Designing a small binder for a sporulation amidase

How can a small protein grip a mostly helical surface where alanines and aromatic rings lie among polar and charged side chains? It has to bury nonpolar surface without stranding groups that need water or a partner. The target here is a sporulation-specific N-acetylmuramoyl-L-alanine amidase from Bacillales. All structures and binding effects below are model predictions, and experiments might show otherwise.

Target: MKKIMLDAGHGPATPGKRTPDGTLLEFAFNASVSAYAEKLLRAEGITVMKAHESGRDVPLAERVRKANSWGADAYISIHANAFGTGWNEANGIETYIYPRAQRQSELLAGHVQAALVSATGRKNRGVKRANFAVVRDTRMPAVLLECGFMTNRTEAGLLKNDRYRRQCASAIAFAVVNWYYGKGQ

Starting binder, 66 residues: MDLDKAIKEVKDLFKKYGSEKAFKATIKLLEALGKNGVPIDERFRIAFRIFKAFVEYRKKRKKKKQ

In silico complex, binder last:
């Protein structure tokens, strides 16, 4: 059984970052991409559980416990980025793993980053390392995706656009499926 | 672009060199399809079809060794 945990970063009451003009809240993007990715992954025969809920903020420790108790094969956290609070030129896509991430996290991140950049055409900021709870405390391969900058005027427009969200979701699903079969050790 | 030829080339790379080279070639194919105006869902449907066929090939090879 192939088991993927999808995690739309933040929640309905604490929506994360926002565009400088307030027209997009990060959780709206994260949840939308997660929903599209779930549908695509399920069509590929993958069992999906969501770490987040539409009706309440799920604490990070609870998200981690759900993934670890369920025994997910991988954990995918979906975010949008920001630099400061005003409009600026920071742009592109990056994927985070834990500083001492296991090999399979590195491979998964490489797949997702490459697929996201290919699907969207956005700048490739690469795979990076950071101490995020959901990639630190999960016991399976885990990645956190930053799918563009809410503080960049061009990318803010993309993050609101349904076609862009579907591009991100398609890239995530393709990368996960390839990671499974490439891993298929 | 000749799509059937491109798909065959990716499949041949996977058979000869393994999954990592096939993945990289598939990413390049997806970029080329995008530049030629192929919609995103069709691009990834093609990519999934390529990889499903290869998974079947690999399962067949594993069962033969057993």
């Amino acid at each position: 059984m192939k088991k993927i945990m999808l995690d739309a970063g933040h929640g309905p009451a604490t929506p994360g970052k926002r565009t400088p003009d307030g027209t997009l809240l990060e959780f709206a993007f994260n949840a939308s991409v997660s929903a599209y990715a779930e549908k695509l992954l399920r069509a590929e025969g993958i069992t999906v559980m969501k770490a987040h809920e539409s009706g309440r903020d799920v604490p990070l420790a609870e998200r981690v416990r759900k993934a670890n108790s369920w025994g997910a094969d991988a954990y995918i956290s979906i975010h949008a980025n920001a630099f400061g609070t005003g409009w600026n030129e920071a742009n592109g896509i990056e994927t985070y793993i834990y500083p001492r991430a296991q090999r399979q996290s590195e491979l998964l991140a490489g797949h997702v980053q490459a697929a996201l950049v290919s699907a969207t055409g956005r700048k490739n900021r690469g795979v990076k390392r950071a101490n995020f709870a959901v990639v630190r405390d999960t016991r399976m391969p885990a990645v956190l995706l930053e799918c563009g900058f809410m503080t960049n005027r061009t990318e803010a427009g993309l993050l609101k656009n349904d076609r862009y969200r579907r591009q991100c979701a398609s890239a995530i699903a393709f990368a996960v499926v390839n990671w499974y079969y490439g891993k298929g050790q | 672009m000749d799509l059937d030829k491109a798909i065959k080339e990716v499949k041949d790379l996977f058979k000869k060199y393994g999954s990592e080279k096939a993945f990289k070639a598939t990413i390049k194919l997806l970029e080329a399809l995008g530049k030629n105006g192929v919609p995103i869902d069709e691009r990834f449907r093609i990519a999934f079809r390529i990889f499903k066929a290869f998974v079947e090939y690999r399962k067949k090879r594993k069962k033969k060794k057993q």

The starting binder has no reliably predicted position on the target. Each candidate is made from, and compared with, the best design so far, called the template. Mutations are always in the binder.

1. Would you expect E31D to loosen the binder's hold on the target? No, the predicted hold tightens, and this candidate becomes the template. The binder now settles into place, with Asp31 in its second helix hydrogen-bonding to target Ser118. The shorter side chain may put its carboxylate at a better distance from the hydroxyl.

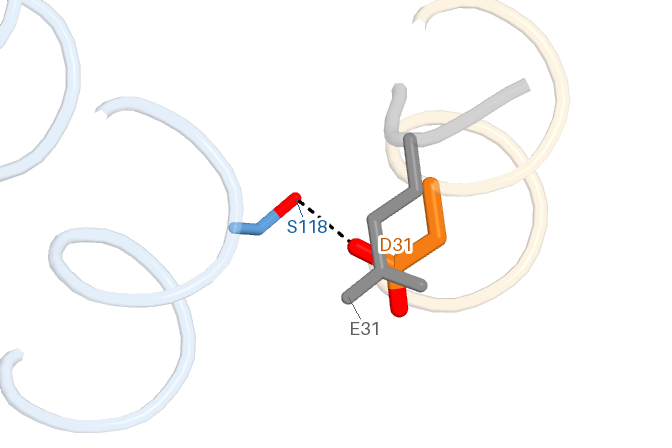
E31D beside target Ser118, with the old side chain gray, the new one orange and target residues blue. In every panel, a dashed line is a polar contact in that particular model; the text follows the consensus of the predictions, so the two can differ.

2. Would F51L with V55I likely compromise the hold? Unlikely; it is predicted to tighten greatly, and both mutations are kept. In the third helix, Phe51 lay against target Val177, Asn178 and Tyr181, whereas Leu51 meets Phe174, Val177 and Asn178. Ile55 stays on Tyr181, as valine did. Binder Phe23 also gains target Ala114, and binder Arg58 hydrogen-bonds to the Tyr181 backbone. The helices may nest better, though neither mutation can take sole credit.

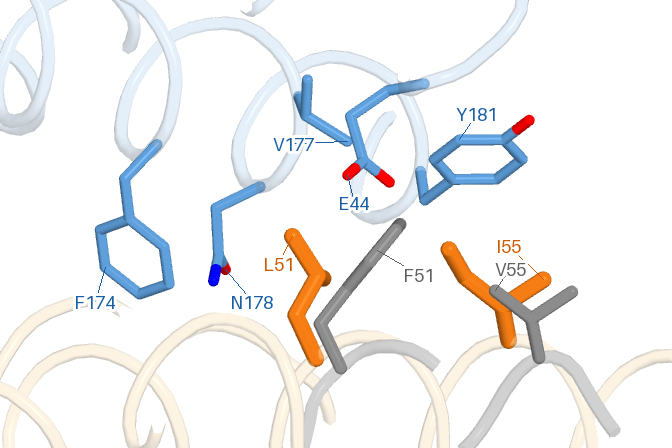
F51L and V55I with target Glu44, Phe174, Val177, Asn178 and Tyr181.

3. Is A47Y with K52R affinity-enhancing, affinity-reducing or neutral? Strongly affinity-reducing in the prediction, so the template stays. Ala47 rested on target Phe174 and Lys52 formed a salt bridge with target Glu44, but the candidate has no dependable placement. Arginine preserves the charge, so crowding by tyrosine is the likelier cause.

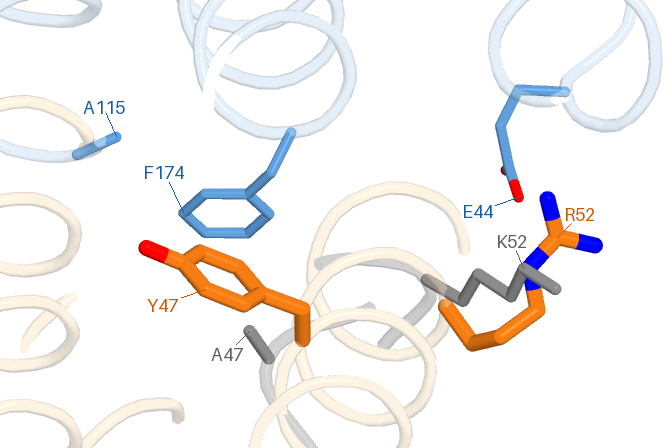
A47Y and K52R laid onto the template's pose, with target Glu44, Ala115 and Phe174.

4. Should F44H with L51F loosen the hold? Yes, the modelled hold loosens sharply, and both are dropped. Binder Phe44 covered target Ala119, Ser170, Ala171 and Phe174, and Leu51 sat alongside; now no convincing complex forms. Polar histidine may suit that largely nonpolar patch poorly, but the return to Phe51 could also contribute.

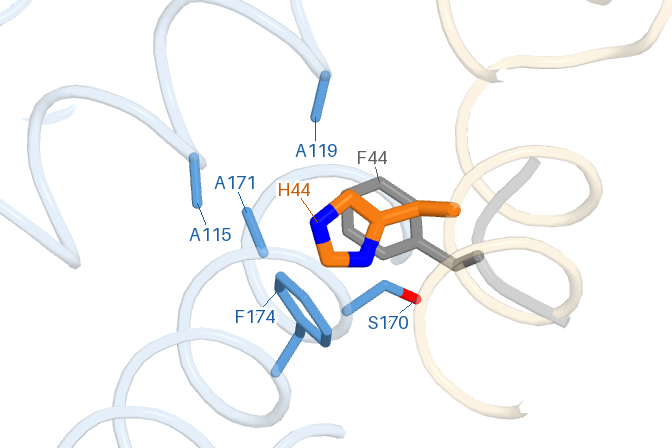
F44H laid onto the template's pose, with target Ala115, Ala119, Ser170, Ala171 and Phe174.

5. Are D41E and K52R together likely to compromise the hold? No, it is expected to tighten, giving a new template. Asp41 paired with target Arg166, while the longer Glu41 reaches Arg163 too, a plausible source of the gain. Arg52 keeps the salt bridge to target Glu44, which strengthens the suspicion that tyrosine spoiled candidate 3.

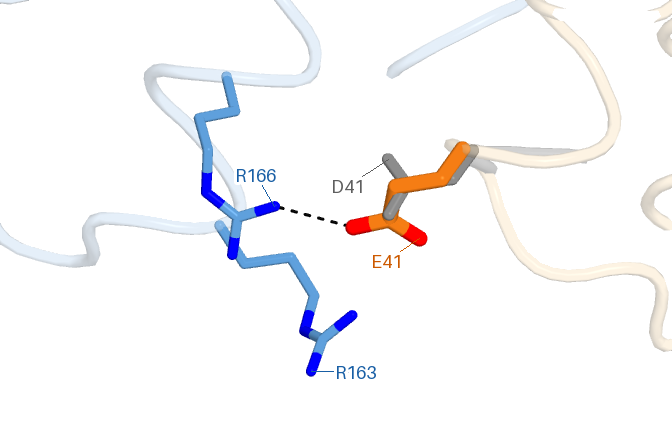
D41E with target Arg163 and Arg166.

6. Does F44L with A53S enhance affinity, reduce it or leave it alone? Predicted affinity falls steeply, and neither is kept. Of the patch that Phe44 covered, Leu44 retains only target Ser170, and binder Arg58 loses its contact with target Gln185. Position 53 makes no lasting target contact either way, so the missing ring is the more plausible explanation.

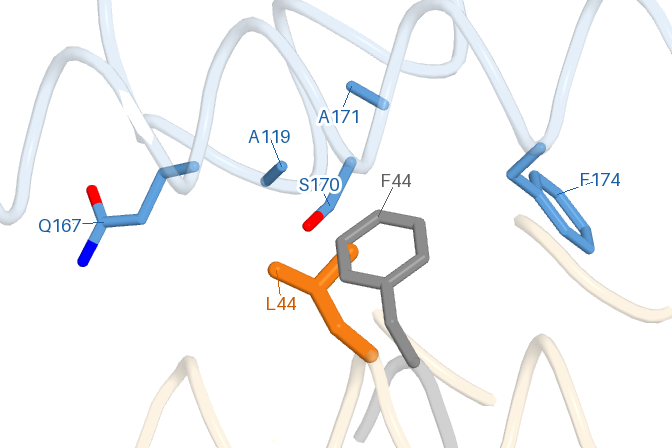
F44L with target Ala119, Gln167, Ser170, Ala171 and Phe174.

7. Would you expect R43K to loosen the hold? Yes, the computed hold loosens, and arginine stays. Arg43 brushes target Ser118 and Ala119, while lysine grazes only Ser118. The charge is unchanged, and such faint contacts explain little.

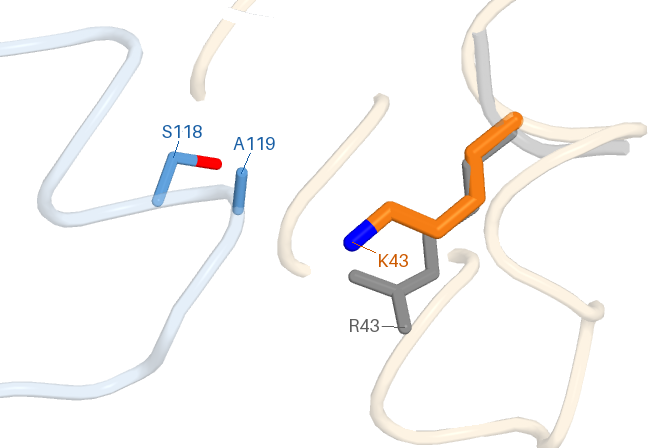
R43K with target Ser118 and Ala119.

8. Would F44Y likely compromise the hold? Yes, the prediction is weaker, so the template stands. Tyrosine touches the same target residues as phenylalanine: Ala119, Ser170, Ala171 and Phe174. The contacts do not account for the loss, though burying an extra hydroxyl may be costly.

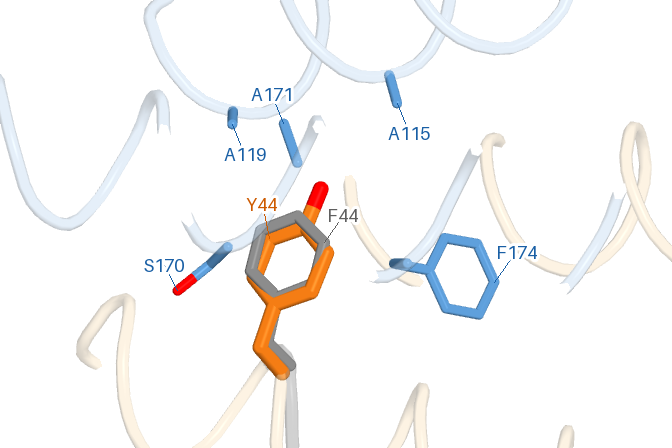
F44Y with target Ala115, Ala119, Ser170, Ala171 and Phe174.

9. Is T26R with F48G enhancing, reducing or neutral for affinity? It is predicted to be heavily reducing and is set aside. Thr26 touched target Phe174, and Phe48 lay against target Glu44, Ala173 and Phe174; the candidate cannot be placed with confidence. Glycine removes the ring and tends to destabilize helices, while arginine brings bulk and charge near a nonpolar contact. Either could be responsible.

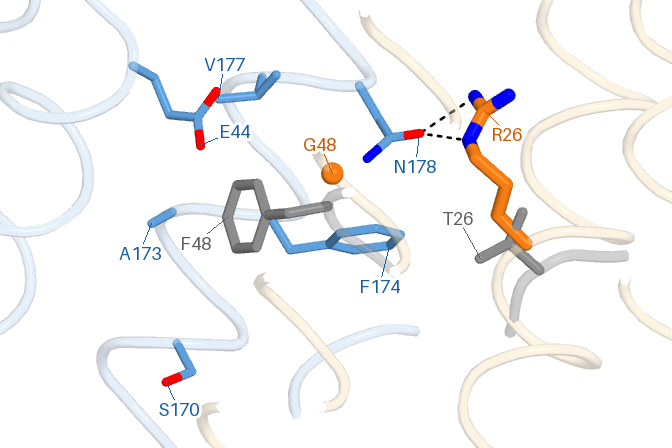
F48G and T26R with target Glu44, Ser170, Ala173, Phe174, Val177 and Asn178.

10. Should D31E loosen the hold? Yes, the predicted hold loosens greatly, and aspartate remains. Glu31 still touches target Ser118 but loses the hydrogen bond. Since the charge is the same, this reversal of candidate 1 suggests that side-chain length matters here.

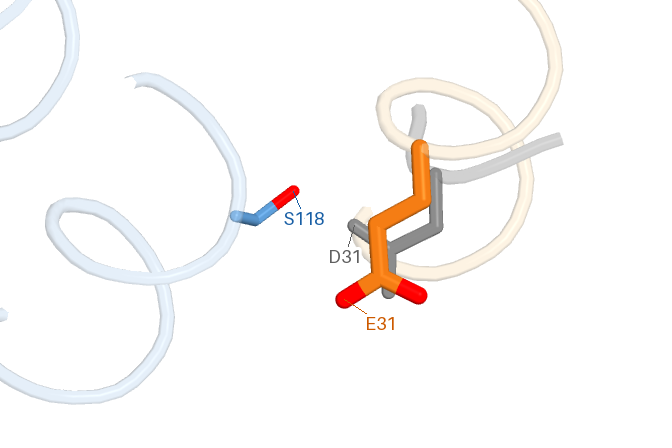
D31E with target Ser118.

11. Is F48L likely to compromise the hold? Yes, severely in the model, so it is rejected. Leucine trades target Glu44, Ala173 and Phe174 for Val177, and the binder shifts. Binder Ile27 loses target Ala115, Leu51 loses Val177, and Arg58 loses its hydrogen bond to the Tyr181 backbone. The Phe48 ring seems to position the whole binder.

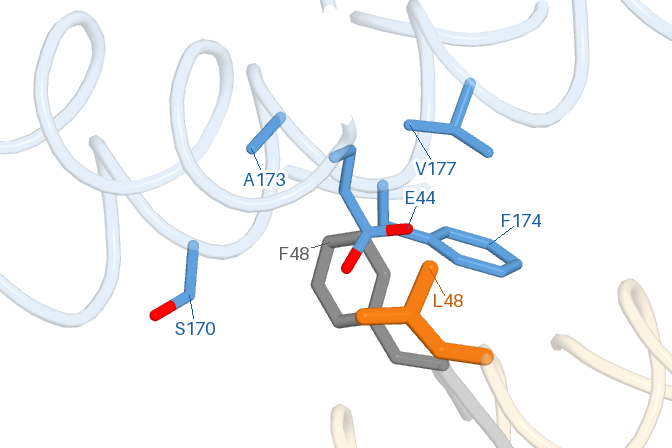
F48L with target Glu44, Ser170, Ala173, Phe174 and Val177.

12. How would you classify F48I: affinity-enhancing, affinity-reducing or neutral? Sharply affinity-reducing, as computed, and Phe48 stays. The ring's contacts with target Glu44, Ala173 and Phe174 give way to an uncertain placement. As with leucine, being nonpolar appears insufficient without the broad, flat shape.

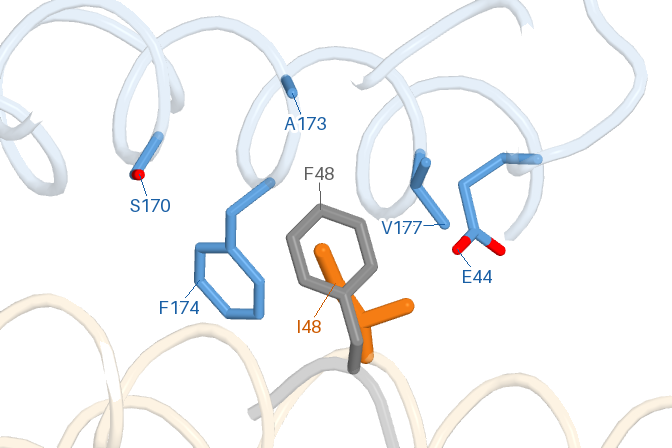
F48I with target Glu44, Ser170, Ala173, Phe174 and Val177.

13. Would you expect D31T with A47V to loosen the hold? Yes, the modelled hold is far looser, and both are discarded. Thr31 hydrogen-bonds to target Ser118 through side chain and backbone, and Val47 still meets target Phe174. Binder Ser19 even gains target Gly182 and Gln185, and binder Leu30 gains Ser118. These contacts leave the loss unexplained; the missing charge or the poorer helix-forming tendency of both new residues may matter.

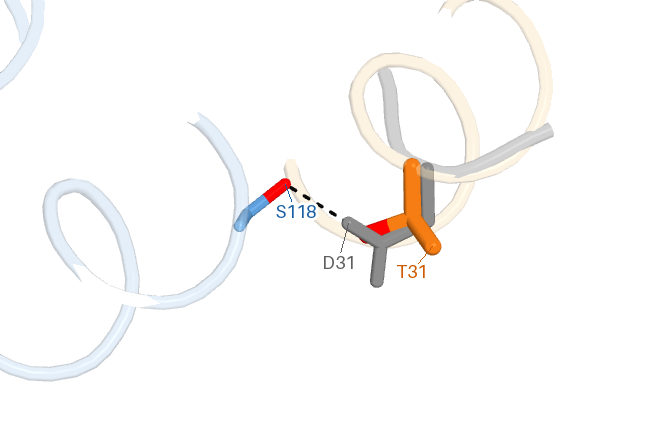
D31T with target Ser118.

14. Would L51E with R52K likely compromise the hold? Yes, it is predicted to suffer badly, and the template is unchanged. Leu51 sat on target Phe174, Val177 and Asn178, and Arg52 paired with target Glu44, but no reliable complex remains. Lysine made that salt bridge earlier, so a carboxylate on the nonpolar patch is the stronger suspect.

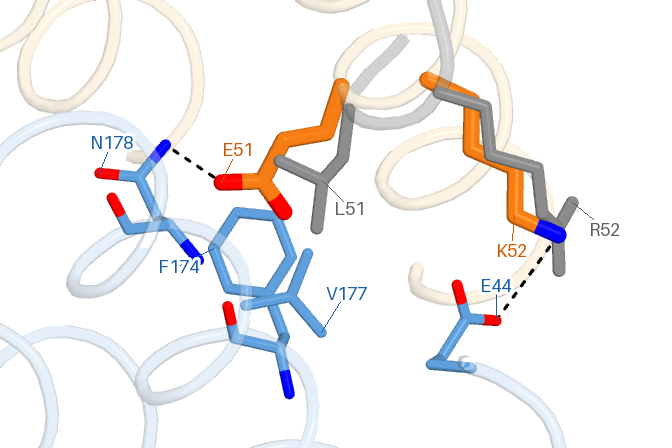
L51E and R52K with target Glu44, Phe174, Val177 and Asn178.

15. Is Y17K with I40A affinity-enhancing, affinity-reducing or neutral? Affinity-enhancing in the prediction, and it becomes the template. Position 17, in the first helix, has no persistent target contact before or after. Ala40 keeps target Gln167 but gives up Ala119, while binder Arg43 gains a hydrogen bond to the target Ser118 backbone and Phe44 reaches target Ala115. Less bulk at 40 may let its neighbors settle closer, although Lys17 could also contribute.

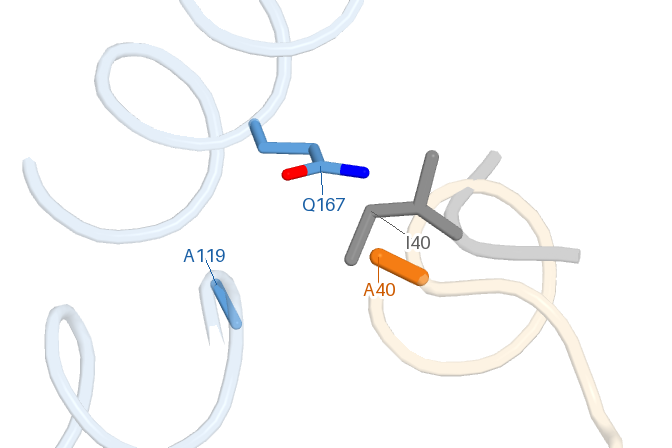
I40A with target Ala119 and Gln167.

16. Should R43K with F54Y loosen the hold? Yes, the predicted hold loosens greatly, so neither is adopted. Lys43 keeps the hydrogen bond to the target Ser118 backbone. Tyr54 exchanges packing on target Tyr181 and Gly182 for a hydrogen bond to Gln185, and binder Phe44 loses target Ala115. That may be a poor trade, but R43K was also unfavorable alone.

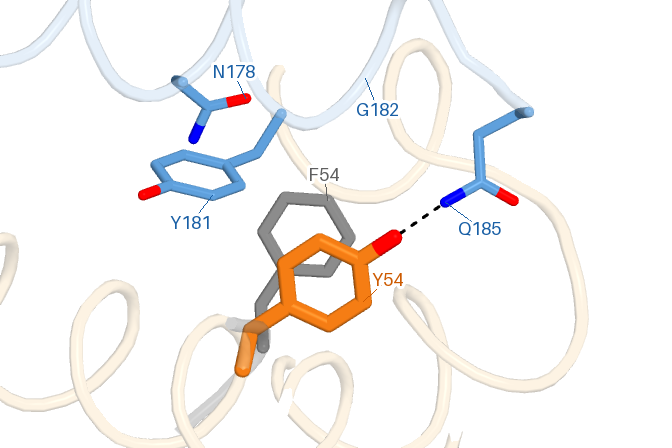
F54Y with target Asn178, Tyr181, Gly182 and Gln185.

17. Would R58I likely compromise the hold? Unlikely; the computed hold tightens, and the mutation is kept. Arginine's hydrogen bond to the target Tyr181 backbone gives way to isoleucine packing against Tyr181 and Gln185. Target Gln185 also gains a contact with binder Phe14, a backbone hydrogen bond with Ser19 and a hydrogen bond with Arg61. A compact nonpolar side chain may let this end of the target tuck in.

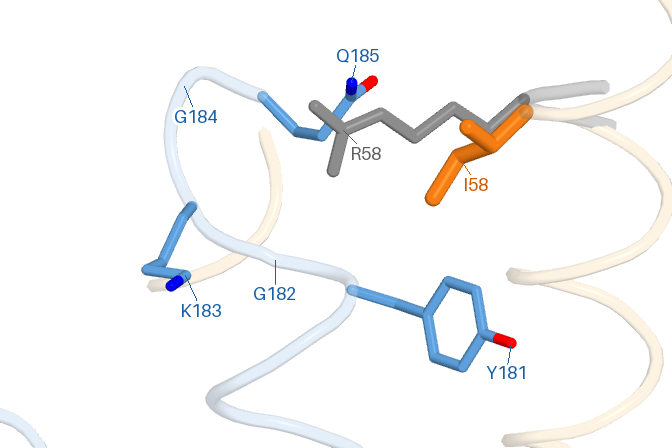
R58I with target Tyr181, Gly182, Lys183, Gly184 and Gln185.

Candidate 17 is the best design overall, with a confidently modelled interface and far better predicted binding than the start. It carries Y17K, E31D, I40A, D41E, F51L, K52R, V55I and R58I.

Final binder: MDLDKAIKEVKDLFKKKGSEKAFKATIKLLDALGKNGVPAEERFRIAFRILRAFIEYIKKRKKKKQ

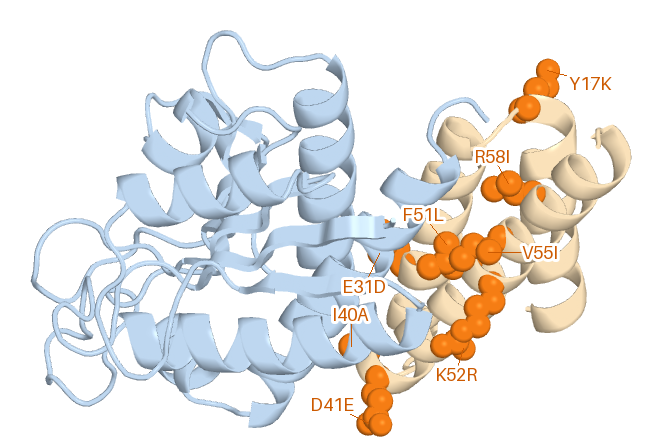
The whole final complex, with the target pale blue, the binder pale orange and side chains that differ from the start as orange spheres.

What does this target want from a binder? The predictions favor a nonpolar core around target Phe174: phenylalanine at binder positions 44 and 48, small Ala47 between them, and Leu51 alongside. Binder Phe23 and Ile27 cover the neighboring helix around target Ala114, while Ile55 and Ile58 rest on target Tyr181.

At the edges, they favor binder Asp31 and Arg43 at target Ser118, and a positive side chain at 52 facing target Glu44. Ala40 and Glu41 each arrived with another mutation, so their support is weaker, and the Glu41 salt bridges are not among the final contacts.

The predictions argue against aliphatic replacements for the rings at 44 and 48, tyrosine at 44, glutamate at 31 and lysine at 43. With less certainty, since the evidence comes from paired mutations, they also discourage extra bulk at 47, charge at 51 and tyrosine at 54.